# Substitutions in a minibinder against a HEAT repeat protein

The target was a HEAT repeat domain-containing protein from a Nitrospirota bacterium.

Target sequence: MSLEKLLEDLGGSIGMMRINAAKELGKLGNKSAAGPLLNALKDTNQSVRSNAAYSLAELGASESIQPLILALDDSDDRVRKSAAKALGMLKAKQAVAPLIKATQDPAASVRKCAARSLGQIGDHSALAVLEKACHDPDFFVAKQAQEALRSISS

Starting binder: SKQELLDELAEEVEEAAREFFENDEQDIADFLEGLKIMVAQSGVKLDDKVAKVIAEAVRKLLKEYPPDNAETVVEEAIKQAKKFAGEQ

The predicted pose of the binder on its target:
């Protein structure tokens, strides 16, 4: 599907078409979609916001870092998860403090992605929080925190 | 061997994991590795029949009962496998 058609769908009134377009624009890899995807971070539909967050990281859109930090406070846990993951993919050092906070998110999937992303960013200021996260009651969060510690310490 | 059964179990549930995690390769890999570790540490006696019970439970739970964390899926699948093994 063409860039122009996907951008039209992203700006349209049909929720499912916006959801699909937000995802496919990331796969397409054309950086000119970054602006429209930034607008999609404010979409009323949480699946559009989640896909937009991930797609911005797939595009390497560093201008999305501050909007993605804001998305770490989204009401929907899937959006918070995607934002945490996206910030790690972008290696966003500005996101270290917000991601440290996200390691205490009520959703295990968000805590896991926050720990993974802190490991990907590699800032040593996260070591103490990651050591604590190694004892998270969720098996997958604890495992990811251990892997993140090894990544930073290597 | 036990490791072969664990690897086959992970293979049996991979498609369901791809669907649940929306083809996120890192999330899928994390889930499959975690599944093998949790099953190995569970104390359940793993054989071909038990592995099939676990695989079927994981596939069903990922499809019908999408929890906010994957640990619940694995814990419930192990619980079903222990019940099955105790009935043998």
């Amino acid at each position: 599907m063409s860039l122009e058609k996907l951008l039209e769908d992203l700006g349209g009134s049909i929720g499912m078409m916006r959801i699909n377009a937000a995802k496919e624009l990331g796969k397409l890899g054309n950086k000119s979609a970054a602006g429209p995807l930034l607008n999609a971070l404010k979409d009323t539909n949480q699946s559009v916001r989640s896909n937009a967050a991930y797609s911005l990281a797939e595009l390497g859109a560093s201008e999305s870092i501050q909007p993605l930090i804001l998305a770490l406070d989204d009401s929907d846990d899937r959006v918070r998860k995607s934002a945490a993951k996206a910030l790690g993919m972008l290696k966003a050092k500005q996101a270290v403090a917000p991601l440290i906070k996200a390691t205490q998110d009520p959703a295990a999937s968000v805590r896991k992605c926050a720990a993974r992303s802190l490991g990907q960013i590699g800032d040593h200021s996260a070591l103490a929080v990651l050591e604590k996260a190694c004892h998270d009651p969720d098996f997958f969060v604890a495992k990811q925190a251990q892997e993140a510690l090894r990544s930073i310490s290597s | 061997s036990k490791q072969e059964l664990l690897d086959e179990l992970a293979e049996e549930v991979e498609e369901a994991a791809r669907e649940f995690f929306e083809n996120d390769e890192q999330d899928i890999a994390d889930f499959l590795e975690g599944l093998k570790i949790m099953v190995a540490q569970s104390g359940v006696k793993l054989d071909d029949k038990v592995a099939k019970v676990i695989a079927e439970a994981v596939r069903k739970l990922l499809k019908e009962y999408p929890p906010d964390n994957a640990e619940t899926v694995v814990e419930e699948a192990i619980k079903q496998a222990k019940k099955f093994a105790g009935e043998q």

All structures were computer models, and the effects on binding were predicted from them rather than measured.

## Round 1: L62M

The binder's Leu62, in helix 3, had no consistent contact with the target. Methionine came out far ahead in the prediction, and this design became the incumbent. Met62 made no lasting contact either, and the binder's Asp27 lost a salt bridge to the target's Arg116. The contacts did not explain the gain, though the flexible methionine may have suited the binder's own fold.

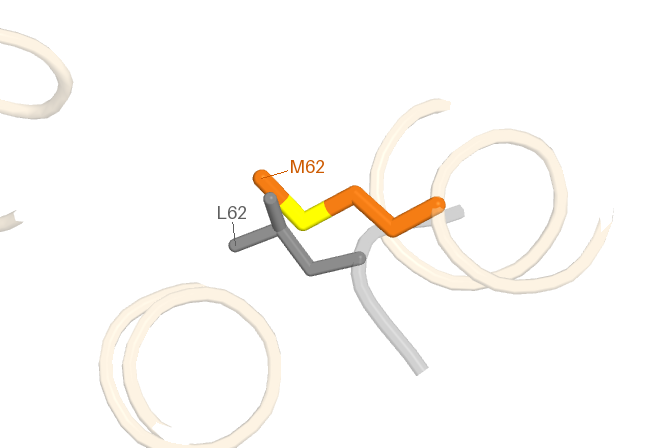
L62M, with the old side chain gray and the new one orange; target residues, blue in these close-ups, are too distant to appear. Dashes in these pictures mark polar contacts in a single prediction; the text counts only contacts that most of the models share.

## Round 2: D27P

Asp27, in the binder's helix 2, formed salt bridges with the target's Lys81 and Lys112. Proline was predicted to diminish binding and was dropped. The binder docked differently, with Pro27 making no stable contact. Losing the negative charge was a likely cause, and proline can also strain a helix.

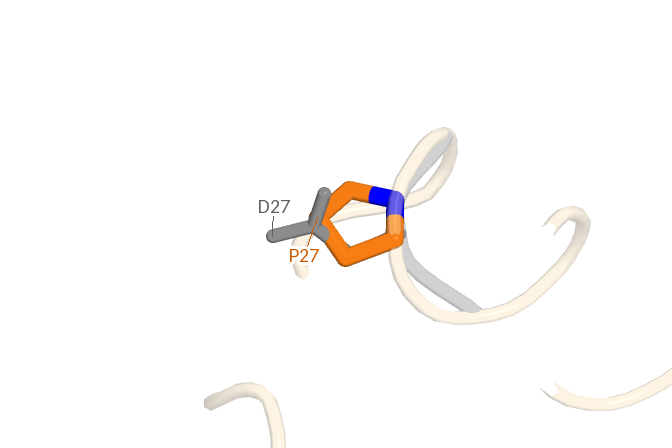
D27P, with the old binder laid onto the new pose and no target residue near enough to draw.

## Round 3: F31I

The binder's Phe31, in helix 2, rested against the target's Phe140. With isoleucine, the design fell far behind the incumbent in the prediction. It could not be placed reliably on the target, suggesting that a branched aliphatic group was a poor stand-in for the phenyl ring.

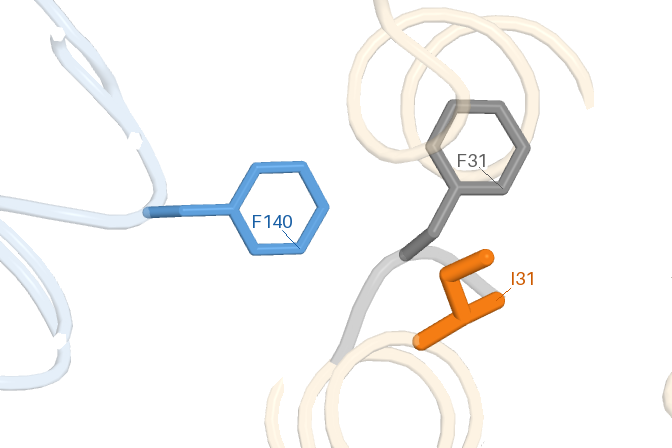
F31I beside the target's Phe140.

## Round 4: V74W

Val74, in the binder's helix 4, only grazed the target's Phe140. Tryptophan was predicted to diminish binding sharply, so valine stayed. No trustworthy binding pose emerged, perhaps because the bulky indole could not fit at this site.

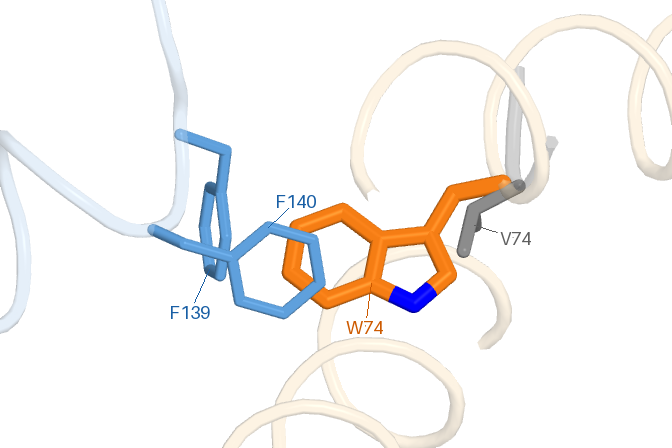
V74W, laid onto the earlier design's pose, with the target's Phe139 and Phe140.

## Round 5: Q26L

The binder's Gln26, in helix 2, lay against the target's Arg116. Leucine came out behind in the prediction and was set aside. It kept that contact, and the binder even gained salt bridges from Asp27 to Arg116 and from Asp30 to the target's Lys143. A purely hydrophobic side chain may have been a poor neighbor for the charged arginine.

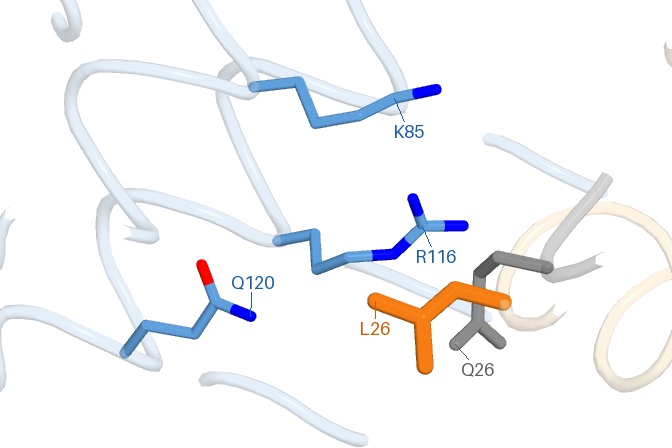
Q26L with the target's Lys85, Arg116 and Gln120.

## Round 6: D27K

Lysine reversed the charge of the binder's Asp27, the partner of the target's Lys81 and Lys112. The substitution was predicted to diminish binding, and aspartate remained. The pose changed, and Lys27 found no regular partner. It had probably traded attraction to the target's lysines for repulsion.

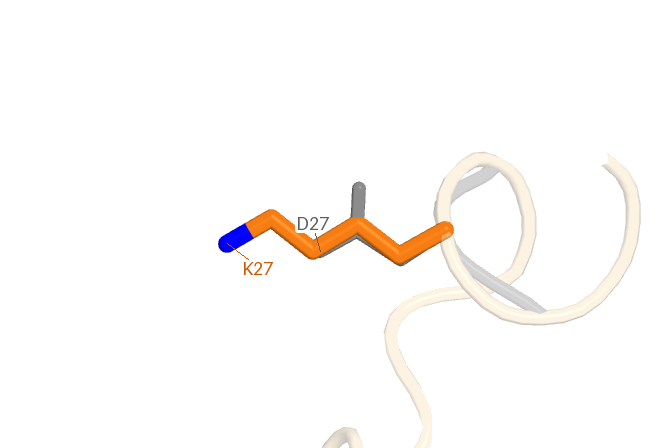
D27K, with the old binder overlaid on the new pose and no target residue within drawing range.

## Round 7: F31Y

Tyrosine added a hydroxyl to the binder's Phe31, the ring that met the target's Phe140. This design came out far behind in the prediction and was discarded. Tyr31 still met Phe140, and the binder's Asp27 regained its bridge to Arg116. However, the binder's Asp30 lost its bridge to the target's Lys112, and its Ile37 parted from Lys143. Together with F31I, this suggested that the site needed phenylalanine's particular shape, with little tolerance for a polar tip.

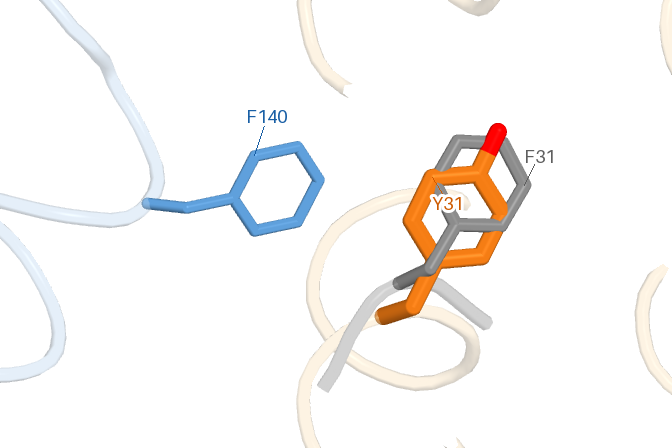
F31Y next to the target's Phe140.

## Round 8: D30N

Asp30, in the binder's helix 2, formed salt bridges with the target's Lys112 and Arg116. Asparagine was predicted to diminish binding greatly, leaving the incumbent in place. Asn30 only brushed the target's Lys112, Phe140, Lys143, Gln144 and Glu147. Elsewhere on the binder, Asp27 bridged to Arg116 and Val74 settled against Phe140, while Ile37 left Lys143. Because asparagine is nearly the size of aspartate, the missing charge was the likely cause.

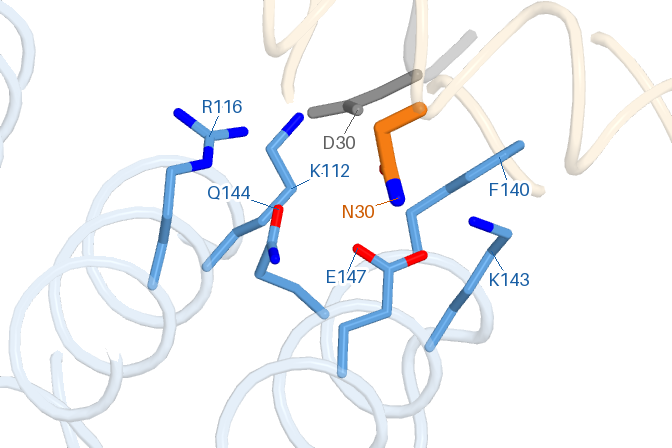
D30N among the target's Lys112, Arg116, Phe140, Lys143, Gln144 and Glu147.

## Round 9: D27W

Tryptophan replaced the binder's Asp27, which had paired with the target's Lys81 and Lys112. The prediction put it far behind, and it was not kept. The model gave no dependable arrangement of the complex. Bulk may have compounded the loss of charge.

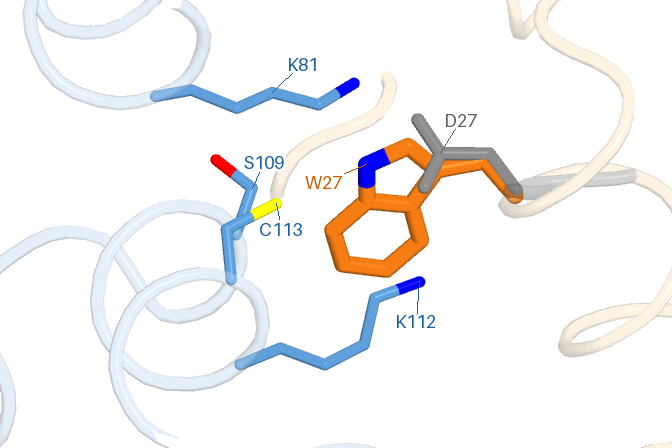
D27W, laid onto the earlier design's pose, with the target's Lys81, Ser109, Lys112 and Cys113.

## Round 10: D68S

Asp68, in a binder loop, nestled against the target's Ala107 and Ala108. It hydrogen-bonded to the backbone of Ala108 and Ser109 and to the Ser109 side chain, but also sat near the target's like-charged Asp77. Serine came out about level in the prediction, so the incumbent stood. Ser68 kept only the backbone hydrogen bonds. Relief from repulsion may have offset the lost contacts.

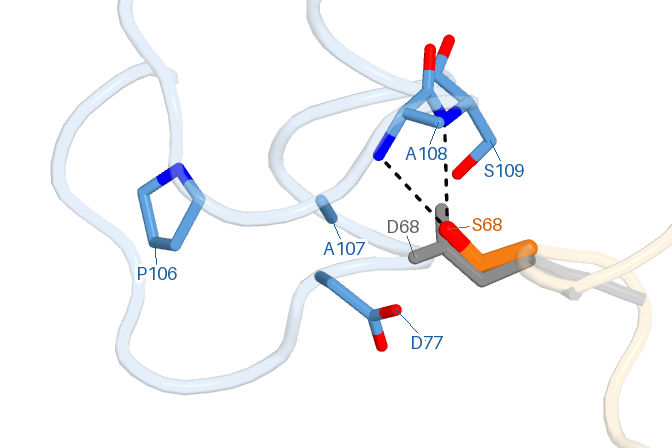
D68S with the target's Asp77, Pro106, Ala107, Ala108 and Ser109.

## Round 11: D27N

Asparagine kept the shape of the binder's Asp27 but removed the charge that engaged the target's Lys81 and Lys112. It was predicted to diminish binding by a wide margin, and the incumbent was retained. The binder shifted, and Asn27 held no lasting contact. This close mimic pointed to charge as the essential feature, though the contacts did not explain why it fared worse than lysine.

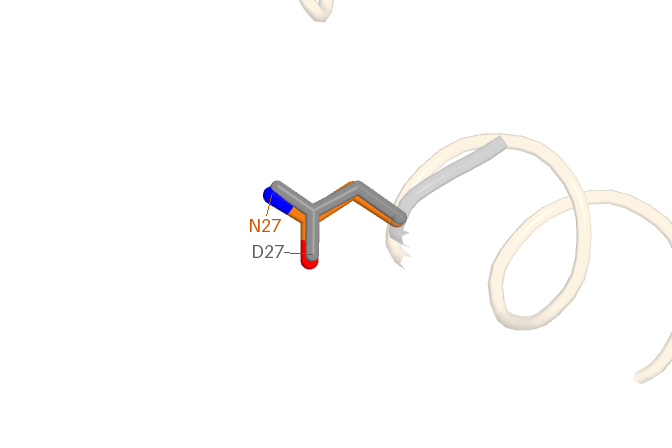
D27N, with the old binder superimposed on the new pose and no target residue close enough to show.

## Round 12: M38Q

The binder's Met38, in helix 2, leaned on the target's Phe139. Glutamine came out behind in the prediction and was not carried forward. Gln38 still reached Phe139, but a polar amide probably made a poorer partner for the ring than methionine's nonpolar thioether.

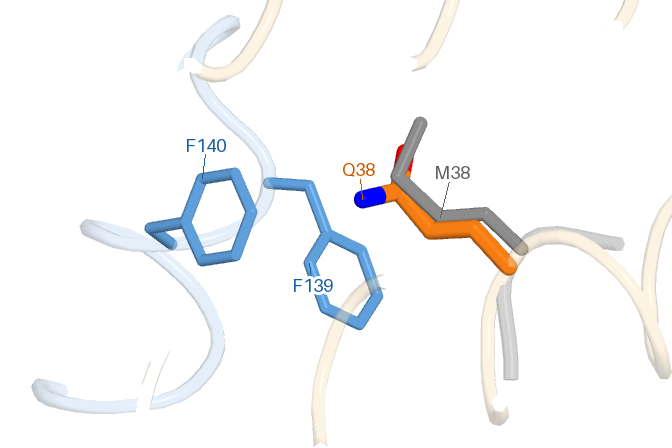
M38Q beside the target's Phe139 and Phe140.

## Round 13: E33Y

Glu33, in the binder's helix 2, lay along the target's Lys143. A large drop in binding was predicted for tyrosine, so glutamate stayed. Tyr33 made only glancing contact with the lysine. Although Glu33 had shown no salt bridge, its flexibility and negative charge may have suited that neighbor better than a rigid ring.

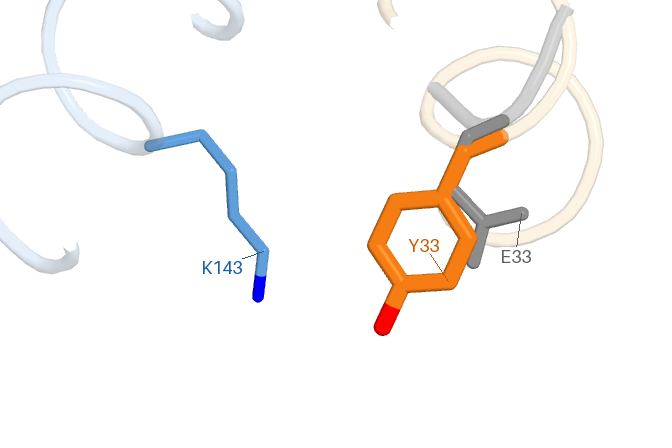
E33Y near the target's Lys143.

## Round 14: Q26E

Glutamate put a negative charge in place of the binder's Gln26, which rested on the target's Arg116. It was predicted to boost binding, and the design became the incumbent, carrying L62M with it. Glu26 stayed against Arg116 and formed salt bridges with that residue and the target's Lys85. Unlike leucine, it complemented the positive surface while keeping glutamine's reach, which likely explained the gain.

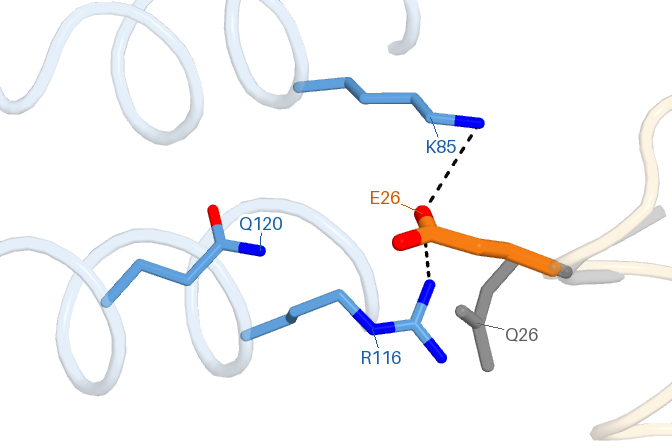
Q26E with the target's Lys85, Arg116 and Gln120.

## Round 15: M38E

In the new incumbent, the binder's Met38 touched both Phe139 and Phe140 of the target. Glutamate came out far behind in the prediction and was dropped. Glu38 kept only the Phe139 contact, and the binder's Ile37 lost that ring, although its Val74 now met both phenylalanines. Placing a charge against this hydrophobic patch probably cost even more than glutamine's neutral amide had.

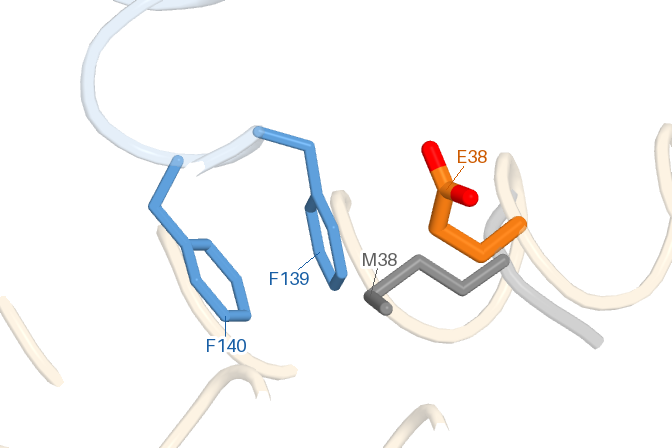
M38E against the target's Phe139 and Phe140.

## Round 16: V74I

Isoleucine slightly enlarged the binder's Val74, which skimmed the target's Phe140. Predicted binding was essentially unchanged, and the incumbent kept valine. Ile74 made fuller contact with Phe140, but the binder's Phe31 lost its own contact there. One apparently replaced the other, consistent with the limited room suggested by V74W.

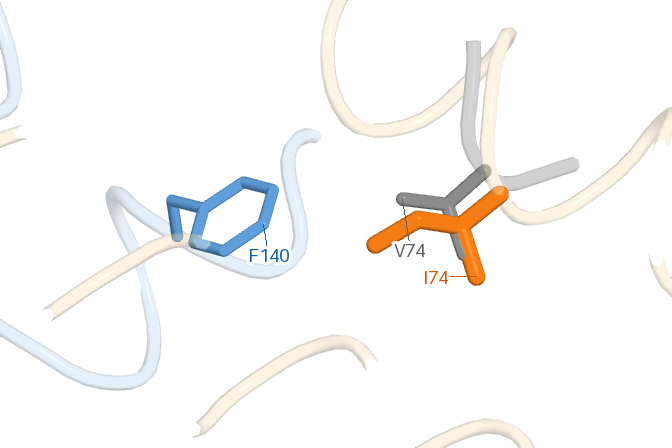
V74I beside the target's Phe140.

## Round 17: E71N

Glu71, in the binder's helix 4, lay against the target's Asp138, Phe139 and Phe140. It hydrogen-bonded to the Phe139 backbone, but its charge sat close to that of Asp138. Asparagine came out ahead in the prediction and joined L62M and Q26E in the incumbent. Asn71 no longer pressed against Phe139, but kept the hydrogen bond and the contacts with Asp138 and Phe140. Removing the repulsion was the likely benefit.

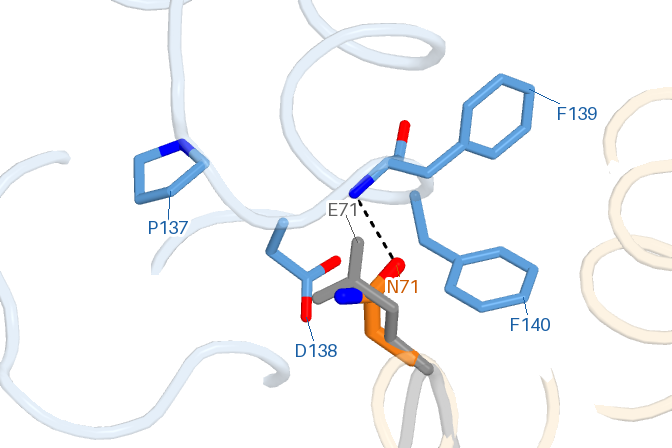
E71N with the target's Pro137, Asp138, Phe139 and Phe140.

## Round 18: D27L

Leucine put a hydrophobic group in place of the binder's Asp27, still paired with the target's Lys81 and Lys112. It was predicted to diminish binding substantially and was not adopted. Leu27 merely grazed Lys112. The binder's Glu26 no longer lay against Arg116, and its Asp30 exchanged Arg116 for the target's Lys143, nearing the like-charged Glu147. Losing the carboxylate seemed to unsettle the neighboring charge pairs too.

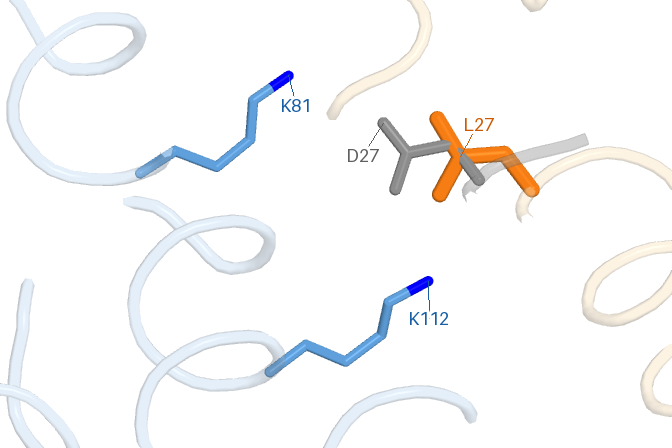
D27L with the target's Lys81 and Lys112.

## The resulting design

The best design overall carried L62M, Q26E and E71N. It came out far ahead of the starting binder in the prediction, with a confidently modelled interface.

Final binder: SKQELLDELAEEVEEAAREFFENDEEDIADFLEGLKIMVAQSGVKLDDKVAKVIAEAVRKLMKEYPPDNANTVVEEAIKQAKKFAGEQ

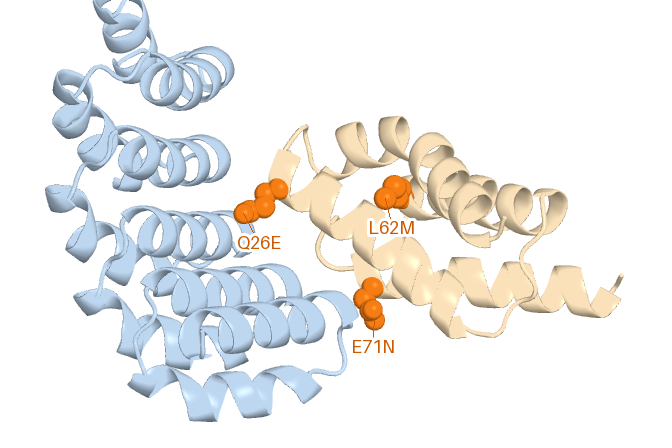
The whole final complex, with the target pale blue, the binder pale orange and the side chains that differ from the start as orange spheres.

## What this target wants from a binder

The predictions favored acidic side chains facing the target's Lys81, Lys85, Lys112 and Arg116. The binder's Asp27 and Asp30 were central, as every replacement tried fell behind, even asparagine. Glu26 extended this network, and the untested Asp24 also paired with Lys85. Glutamate was preferred to tyrosine at binder position 33, near the target's Lys143.

The target's Phe139 and Phe140 favored closely fitting nonpolar partners, supplied by the binder's Phe31, Ile37, Met38 and Ala70. The predictions argued against isoleucine or tyrosine at 31, polar or charged groups at 38, and tryptophan at 74, where valine and isoleucine were comparable.

Negative charge was not favored everywhere. Beside the target's Asp138, a neutral residue that kept the backbone hydrogen bond did better at binder position 71, while position 68, near the target's Asp77, accepted aspartate or serine. Away from the interface, the predictions strongly preferred methionine to leucine at binder position 62, for reasons the contacts did not reveal.